The target is a bacterial DUF5615 domain-containing protein, possibly a single domain of it: MARLYTDENFPLPVVEFLRTFGHDVLTARDAGNANLRIPDENVLAFALSNERAVLTRNRRDFMRLHRLQADHAGIIVCTEGSDFESLATRIHEAIATAKSLKGKLIRVNRPSA

The starting design is a 67-residue minibinder: METEAERQFRRGDAYMREEVSRFSPRLARQLAEFQLRRLRRAERRGEVSPELARTIREYLEEVKAKA

The predicted pose of the binder on its target:
């Protein structure tokens, strides 16, 4: 089980699958942070203060933030989401493989052939 | 002693029971079907007790029938 925080643009169906998997997912809307144009560094800081890994599709900005500061509770970046069930399954498997998300940046993509 | 898989299934089951009225019929069916597939895999691997699996399956089938 992982504690996750999603930004306001993350697909809600994926959140619902992850919660059904037994993960503790807090969304920006749940936290009262939606529609506030919160900078990504403040998204990461909020997630850390809540002991949550950030789950986002904003790969570039969060990969940059990880390079600047690795002192966070984890970052999971996803590139696309045409199949929300498949994406949720891959996120779940990546969490299990990592064992701990603390200080890590994890990429969830379609495997290359 | 309860396995990690069993704890995860209990957490997901509690979430669905609490939130299913909020879901559209299509989403409720998708989540139930997905959870049933996961449950079948866990049963084949011996990761969940037959009693827990029966309880969760009965609920998920009820969700599917209503959708």
């Amino acid at each position: 089980m992982a504690r996750l925080y999603t930004d306001e643009n993350f697909p809600l169906p994926v959140v619902e699958f992850l919660r059904t998997f037994g993960h503790d997912v807090l969304t920006a809307r749940d936290a009262g942070n939606a529609n506030l144009r919160i900078p990504d560094e403040n998204v990461l800081a909020f997630a850390l203060s809540n002991e949550r890994a950030v789950l986002t599709r904003n790969r570039r900005d969060f990969m940059r933030l990880h390079r600047l500061q690795a002192d966070h509770a984890g970052i999971i970046v996803c590139t696309e989401g045409s199949d929300f069930e498949s994406l949720a399954t891959r996120i779940h498997e990546a969490i299990a493989t990592a064992k701990s998300l603390k200080g890590k940046l994890i990429r969830v993509n379609r495997p290359s052939a | 002693m309860e396995t990690e898989a069993e704890r995860q299934f209990r957490r997901g089951d509690a979430y669905m029971r609490e939130e299913v009225s909020r879901f559209s019929p299509r989403l409720a069916r998708q989540l139930a079907e997905f959870q049933l597939r996961r449950l079948r895999r866990a049963e084949r691997r011996g990761e969940v007790s037959p009693e827990l699996a029966r309880t969760i399956r009965e609920y998920l089938e009820e969700v599917k029938a209503k959708a």

The site centres on a helical stretch of the target bearing P13, E16, F17, R19, T20 and F21. Around it lie the target's M1 and G22 in loops, D24 in a strand, and the helical residues E85, T89 and H92. The binder meets this surface with its first two helices and the loop between them. All structures and effects described here are computed, not measured. Each round alters the best design so far, called the working design, and is compared with it.

## Round 1

May I ask whether R11Q, F23Q and L27I, made together, are bad news for the binder?

Result: Yes, predicted binding is far weaker. In the starting design, R11 in helix 1 rests against target M1 and G22 and hydrogen-bonds to the G22 backbone. Loop residue F23 lies against target E16, which L27 in helix 2 just grazes. The variant cannot be placed reliably, and no single substitution can take the blame. The starting design stays.

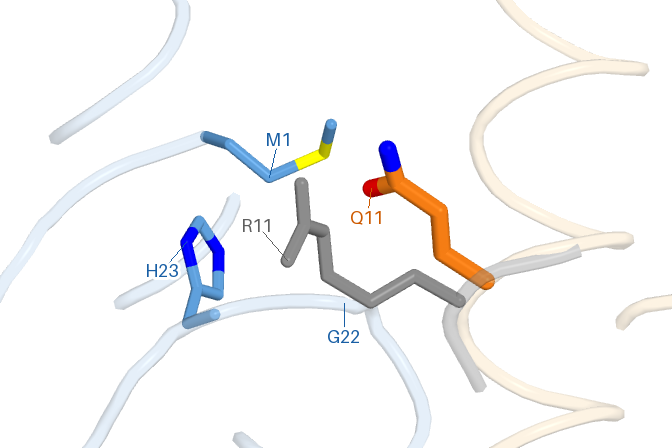
R11Q beside target M1, G22 and H23, with the old side chain in gray, the new one in orange and target residues in blue. Only one of the repeated predictions is pictured each time, with dashes for its possible hydrogen bonds; some don't hold up in repeat predictions, and the text doesn't count them.

## Round 2

What consequence does F23W have for binding?

Result: Predicted binding becomes stronger. Like phenylalanine, tryptophan in this loop leans on target E16, and its larger ring may cover more of that side chain. Elsewhere, binder Q30 gains contact with target F17. F23W enters the working design.

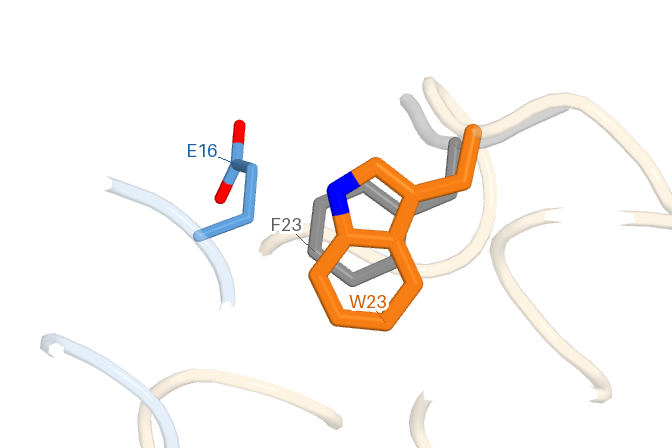
F23W beside target E16.

## Round 3

Could you tell me whether E4R, Q35F and R38L together tend to improve or spoil binding?

Result: They are predicted to spoil it badly. Beforehand, E4 in helix 1 hydrogen-bonds to the backbone of target M1. In helix 2, Q35 touches target T20 and bonds to its backbone, while R38 lies against target F21. No dependable arrangement emerges afterwards. Phenylalanine cannot make glutamine's hydrogen bond, but any of the substitutions could be responsible, and none is kept.

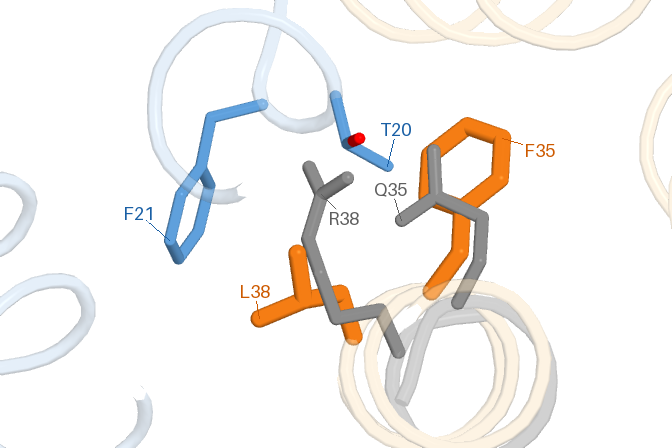
R38L and Q35F with target T20 and F21.

## Round 4

Does L31E weaken binding?

Result: Yes, greatly, according to the prediction. L31 in helix 2 sits against target E16 and F17, and with glutamate the binder's position becomes uncertain. A negative charge is probably unwelcome between another glutamate and an aromatic ring. Leucine stays.

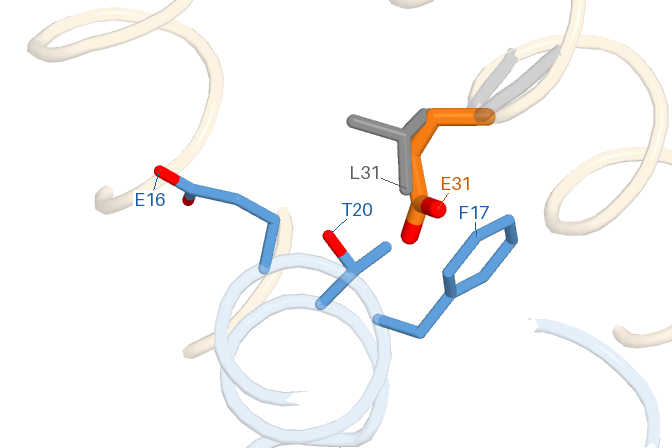
L31E, laid onto the earlier design's pose, with target E16, F17 and T20.

## Round 5

Is Q30L bad news for binding?

Result: Yes, modelled binding falls sharply. Q30 in helix 2 contacts target F17, whereas the variant has no trustworthy placement. Leucine might seem a natural partner for that ring, so the contact does not explain the loss. Perhaps the position needs a polar side chain. Glutamine remains.

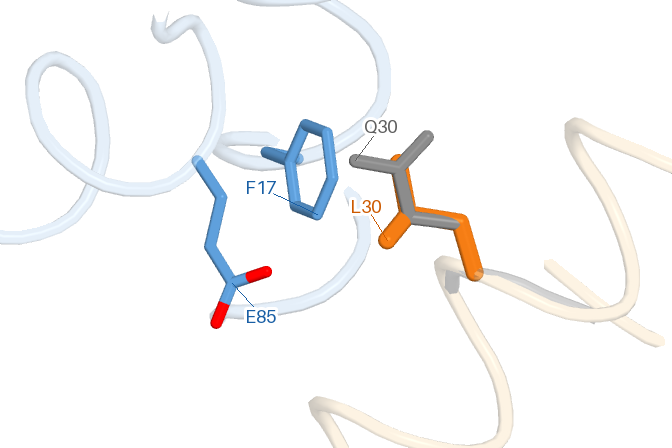
Q30L, superimposed on the earlier design's pose, with target F17 and E85.

## Round 6

What does R37G do to binding?

Result: Binding is predicted to become far weaker. R37 in helix 2 forms a salt bridge with target E85, and no clear binding geometry is found for the variant. Glycine removes the positive charge and tends to loosen helices, and either effect could matter. Arginine is retained.

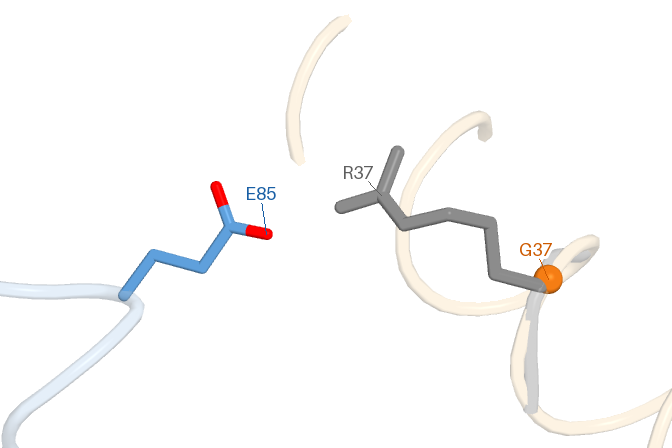
R37G with target E85.

## Round 7

Would you expect G12L to improve or spoil binding?

Result: It spoils computed binding severely. G12 in helix 1 only brushes target R19, T20 and G22, and the leucine variant finds no convincing fit. There may be too little room for a side chain where the helix approaches the target. The substitution is dropped.

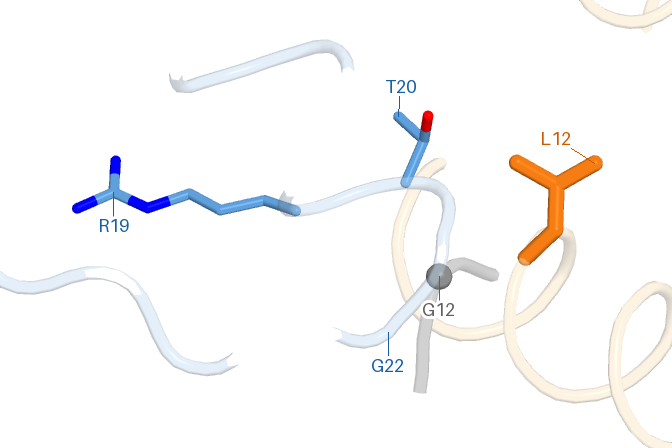
G12L with target R19, T20 and G22.

## Round 8

Does L31R weaken binding?

Result: Yes, the predicted loss is large. Leucine's contacts with target E16 and F17 give way to an unresolved interface. Arginine could in principle pair with target E16, yet both charges have now fared poorly here, suggesting that nonpolar packing is what counts. The working design keeps L31.

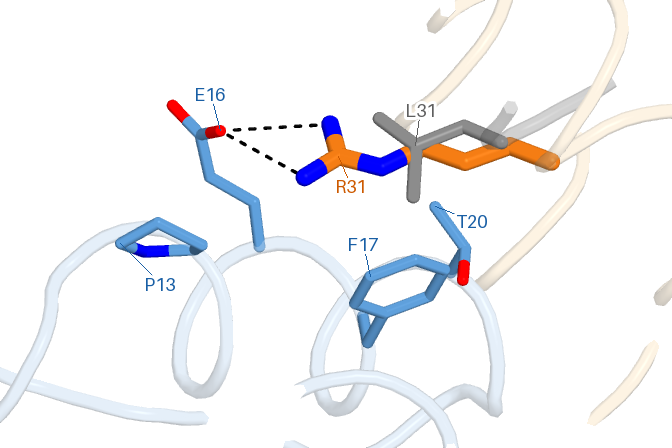
L31R with target P13, E16, F17 and T20.

## Round 9

May I ask whether G12Q is bad news for binding?

Result: Yes, binding is expected to be much weaker. Glycine lightly touches target R19, T20 and G22, while the glutamine variant cannot be positioned with confidence. Polar glutamine and nonpolar leucine both lose, which points to size as the likely problem. G12 stays.

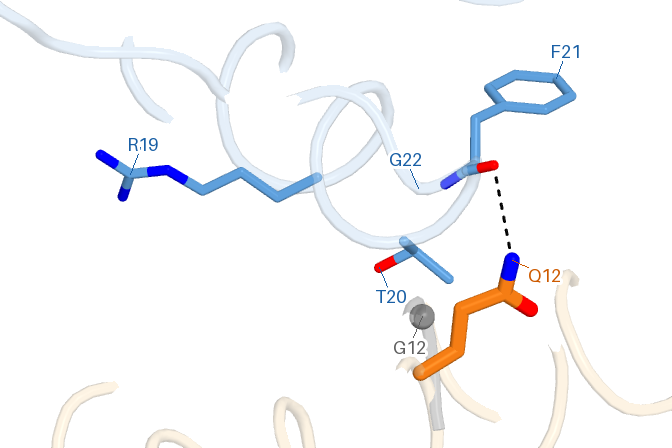
G12Q with target R19, T20, F21 and G22.

## Round 10

What follows for binding from combining Q8S, Q35S and R37K?

Result: Predicted binding becomes far weaker. Q8 in helix 1 skims target M1, F21, G22 and H92, binder Q35 bonds to the backbone of target T20, and binder R37 pairs with target E85. The new contacts cannot be assigned. Each replacement is shorter, so lost reach is plausible, though the effects cannot be separated. All are set aside.

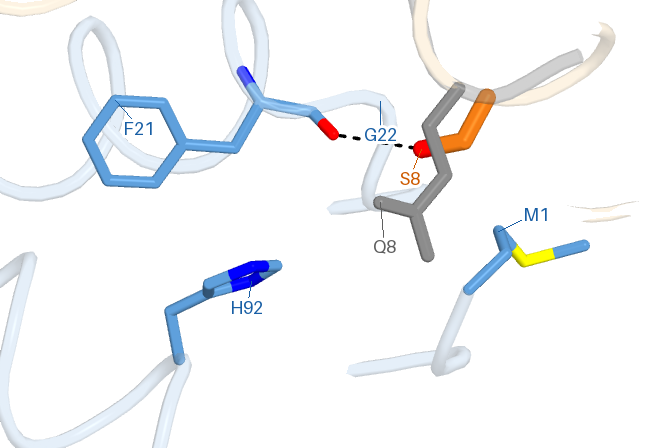
Q8S with target M1, F21, G22 and H92.

## Round 11

Can you say whether Y15D tends to improve or spoil binding?

Result: In the prediction, it spoils binding by a wide margin. Y15 in helix 1 hydrogen-bonds to target E16 and lies against both that residue and target R19. The variant's placement is unreliable. Aspartate removes the ring and probably brings a repelling charge near target E16. Tyrosine is kept.

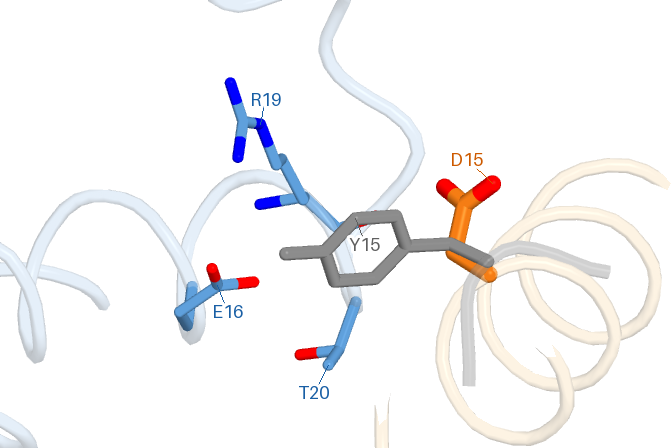
Y15D with target E16, R19 and T20.

## Round 12

Do E4L, R11Q and Q35T together weaken binding?

Result: Yes, they are predicted to, though less drastically than the earlier losses. Binder E4, R11 and Q35 hydrogen-bond to the target backbone at M1, G22 and T20, respectively. The variant yields no dependable contacts. Disturbing those bonds may explain the decline, but no substitution is isolated, and the working design is unchanged.

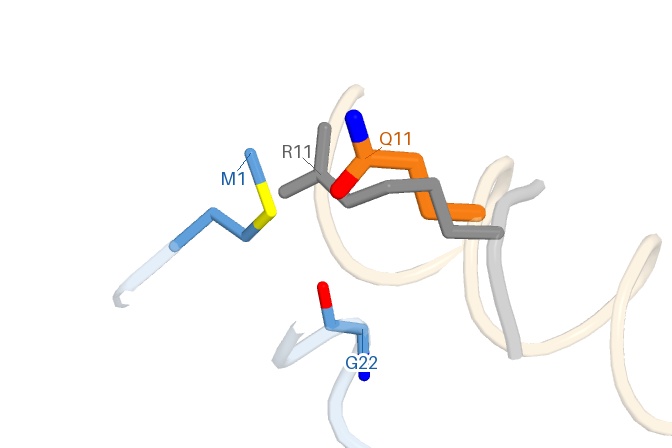
R11Q with target M1 and G22.

## Round 13

Is L27M bad news for the binder?

Result: No, it is good news, with stronger predicted binding. Leucine in helix 2 only grazes target E16, whereas methionine settles against target P13. Its longer, unbranched side chain seems better able to reach the nonpolar proline ring. L27M is carried forward.

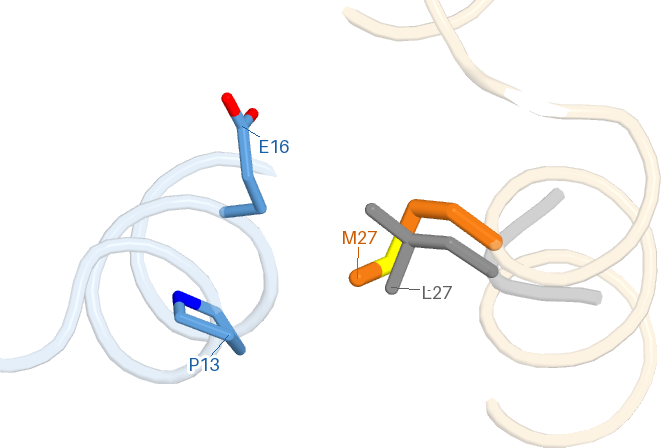
L27M with target P13 and E16.

## Round 14

What consequence does Y59F have for binding?

Result: Computed binding becomes stronger. Position 59 lies in helix 3, and neither residue makes lasting contact with the target, so the contacts offer no explanation. Removing the hydroxyl might help the binder's own packing. Y59F joins the working design.

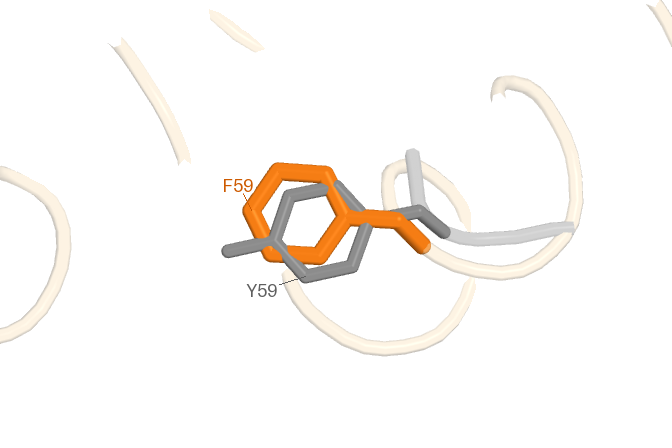
Y59F, with no target residue close enough to be drawn.

## Round 15

Would you say that E19S, F34M and R40A together improve or spoil binding?

Result: They are predicted to improve it. In helix 2, F34 contacts target F17, T20, F21 and E85, and methionine keeps all but T20. Binder positions 19 in helix 1 and 40 in helix 2 have no persistent target contact before or after. Binder Q30 also gains a hydrogen bond to target E85. Flexible methionine may fit the aromatic patch better, but the credit belongs to the set, which is carried forward whole.

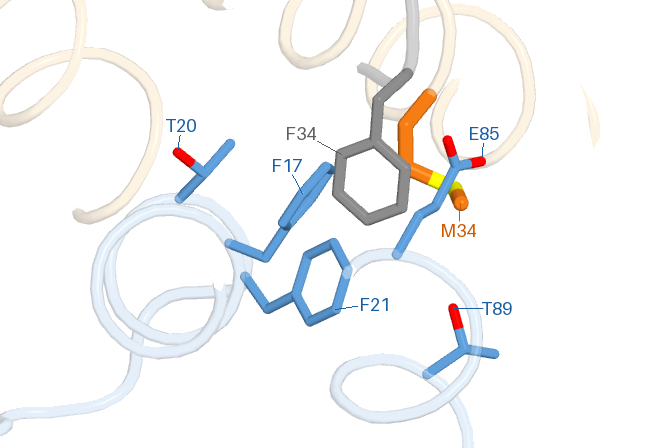
F34M with target F17, T20, F21, E85 and T89.

## Round 16

Does V48I weaken binding?

Result: No, predicted binding looks about the same. Neither side chain at this loop position steadily engages the target, so an extra carbon probably matters little. The working design keeps valine.

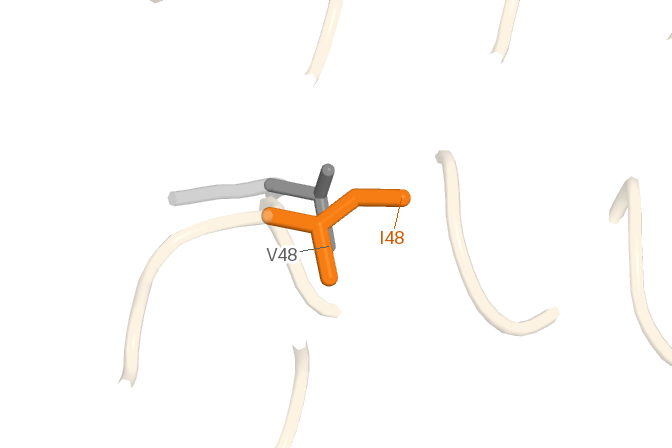
V48I, with no target residue near enough to show.

## Round 17

May I ask whether Q30S is bad news for binding?

Result: No, modelled binding strengthens. Glutamine rests on target F17 and hydrogen-bonds to target E85, while serine loses that bond and only brushes the ring. Meanwhile, binder Y15 gains contact with target T20. A small polar residue may let the binder settle more favorably, which would also fit the loss with Q30L in an earlier working design. Q30S is kept.

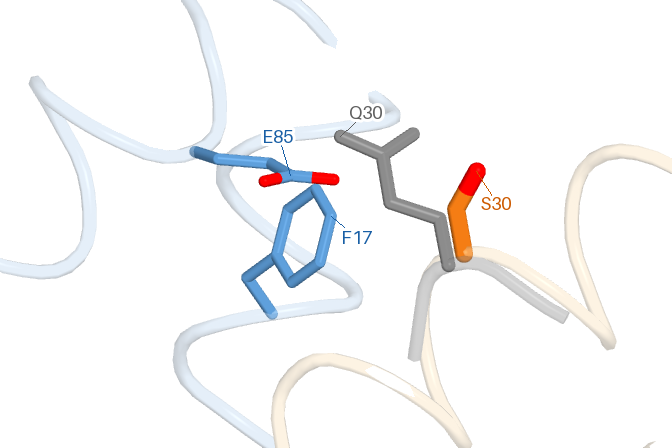
Q30S with target F17 and E85.

## What this target wants

The best design overall carries E19S, F23W, L27M, Q30S, F34M, R40A and Y59F. Its interface is modelled with confidence, and it is predicted to bind far better than the starting design.

Its sequence is: METEAERQFRRGDAYMRESVSRWSPRMARSLAEMQLRRLARAERRGEVSPELARTIREFLEEVKAKA

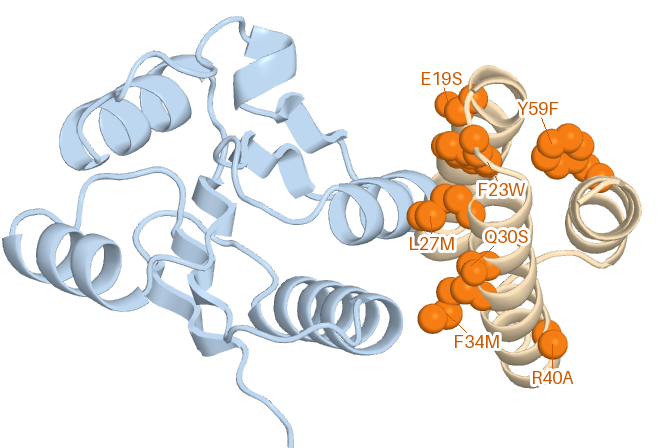
The whole final complex, with the target in pale blue, the binder in pale orange and side chains that differ from the start as orange spheres.

The predictions favor nonpolar and aromatic side chains over the target's P13, E16, F17, T20 and F21. On the binder, that means a large ring at 23, methionine at 27, leucine at 31, and tyrosine at 15, which also hydrogen-bonds to target E16. Binder M16 and M34 complete this surface, although M16 is never varied and M34 arrives with other substitutions. Small residues are favored alongside them, with glycine at 12 and serine at 30.

Around this patch, the predictions favor keeping long polar side chains. Binder R11 and Q35 bond to the target backbone at G22 and T20, binder R37 pairs with target E85, and binder R38 lies on target F21 and bonds to target H92. Of these, only R37 is tested alone. Away from the interface, phenylalanine is favored over tyrosine at binder position 59.

The substitutions to avoid, by these predictions, are bulk at 12, aspartate at 15, leucine at 30, either charge at 31, glycine at 37, and combinations that replace several of the long polar side chains at once.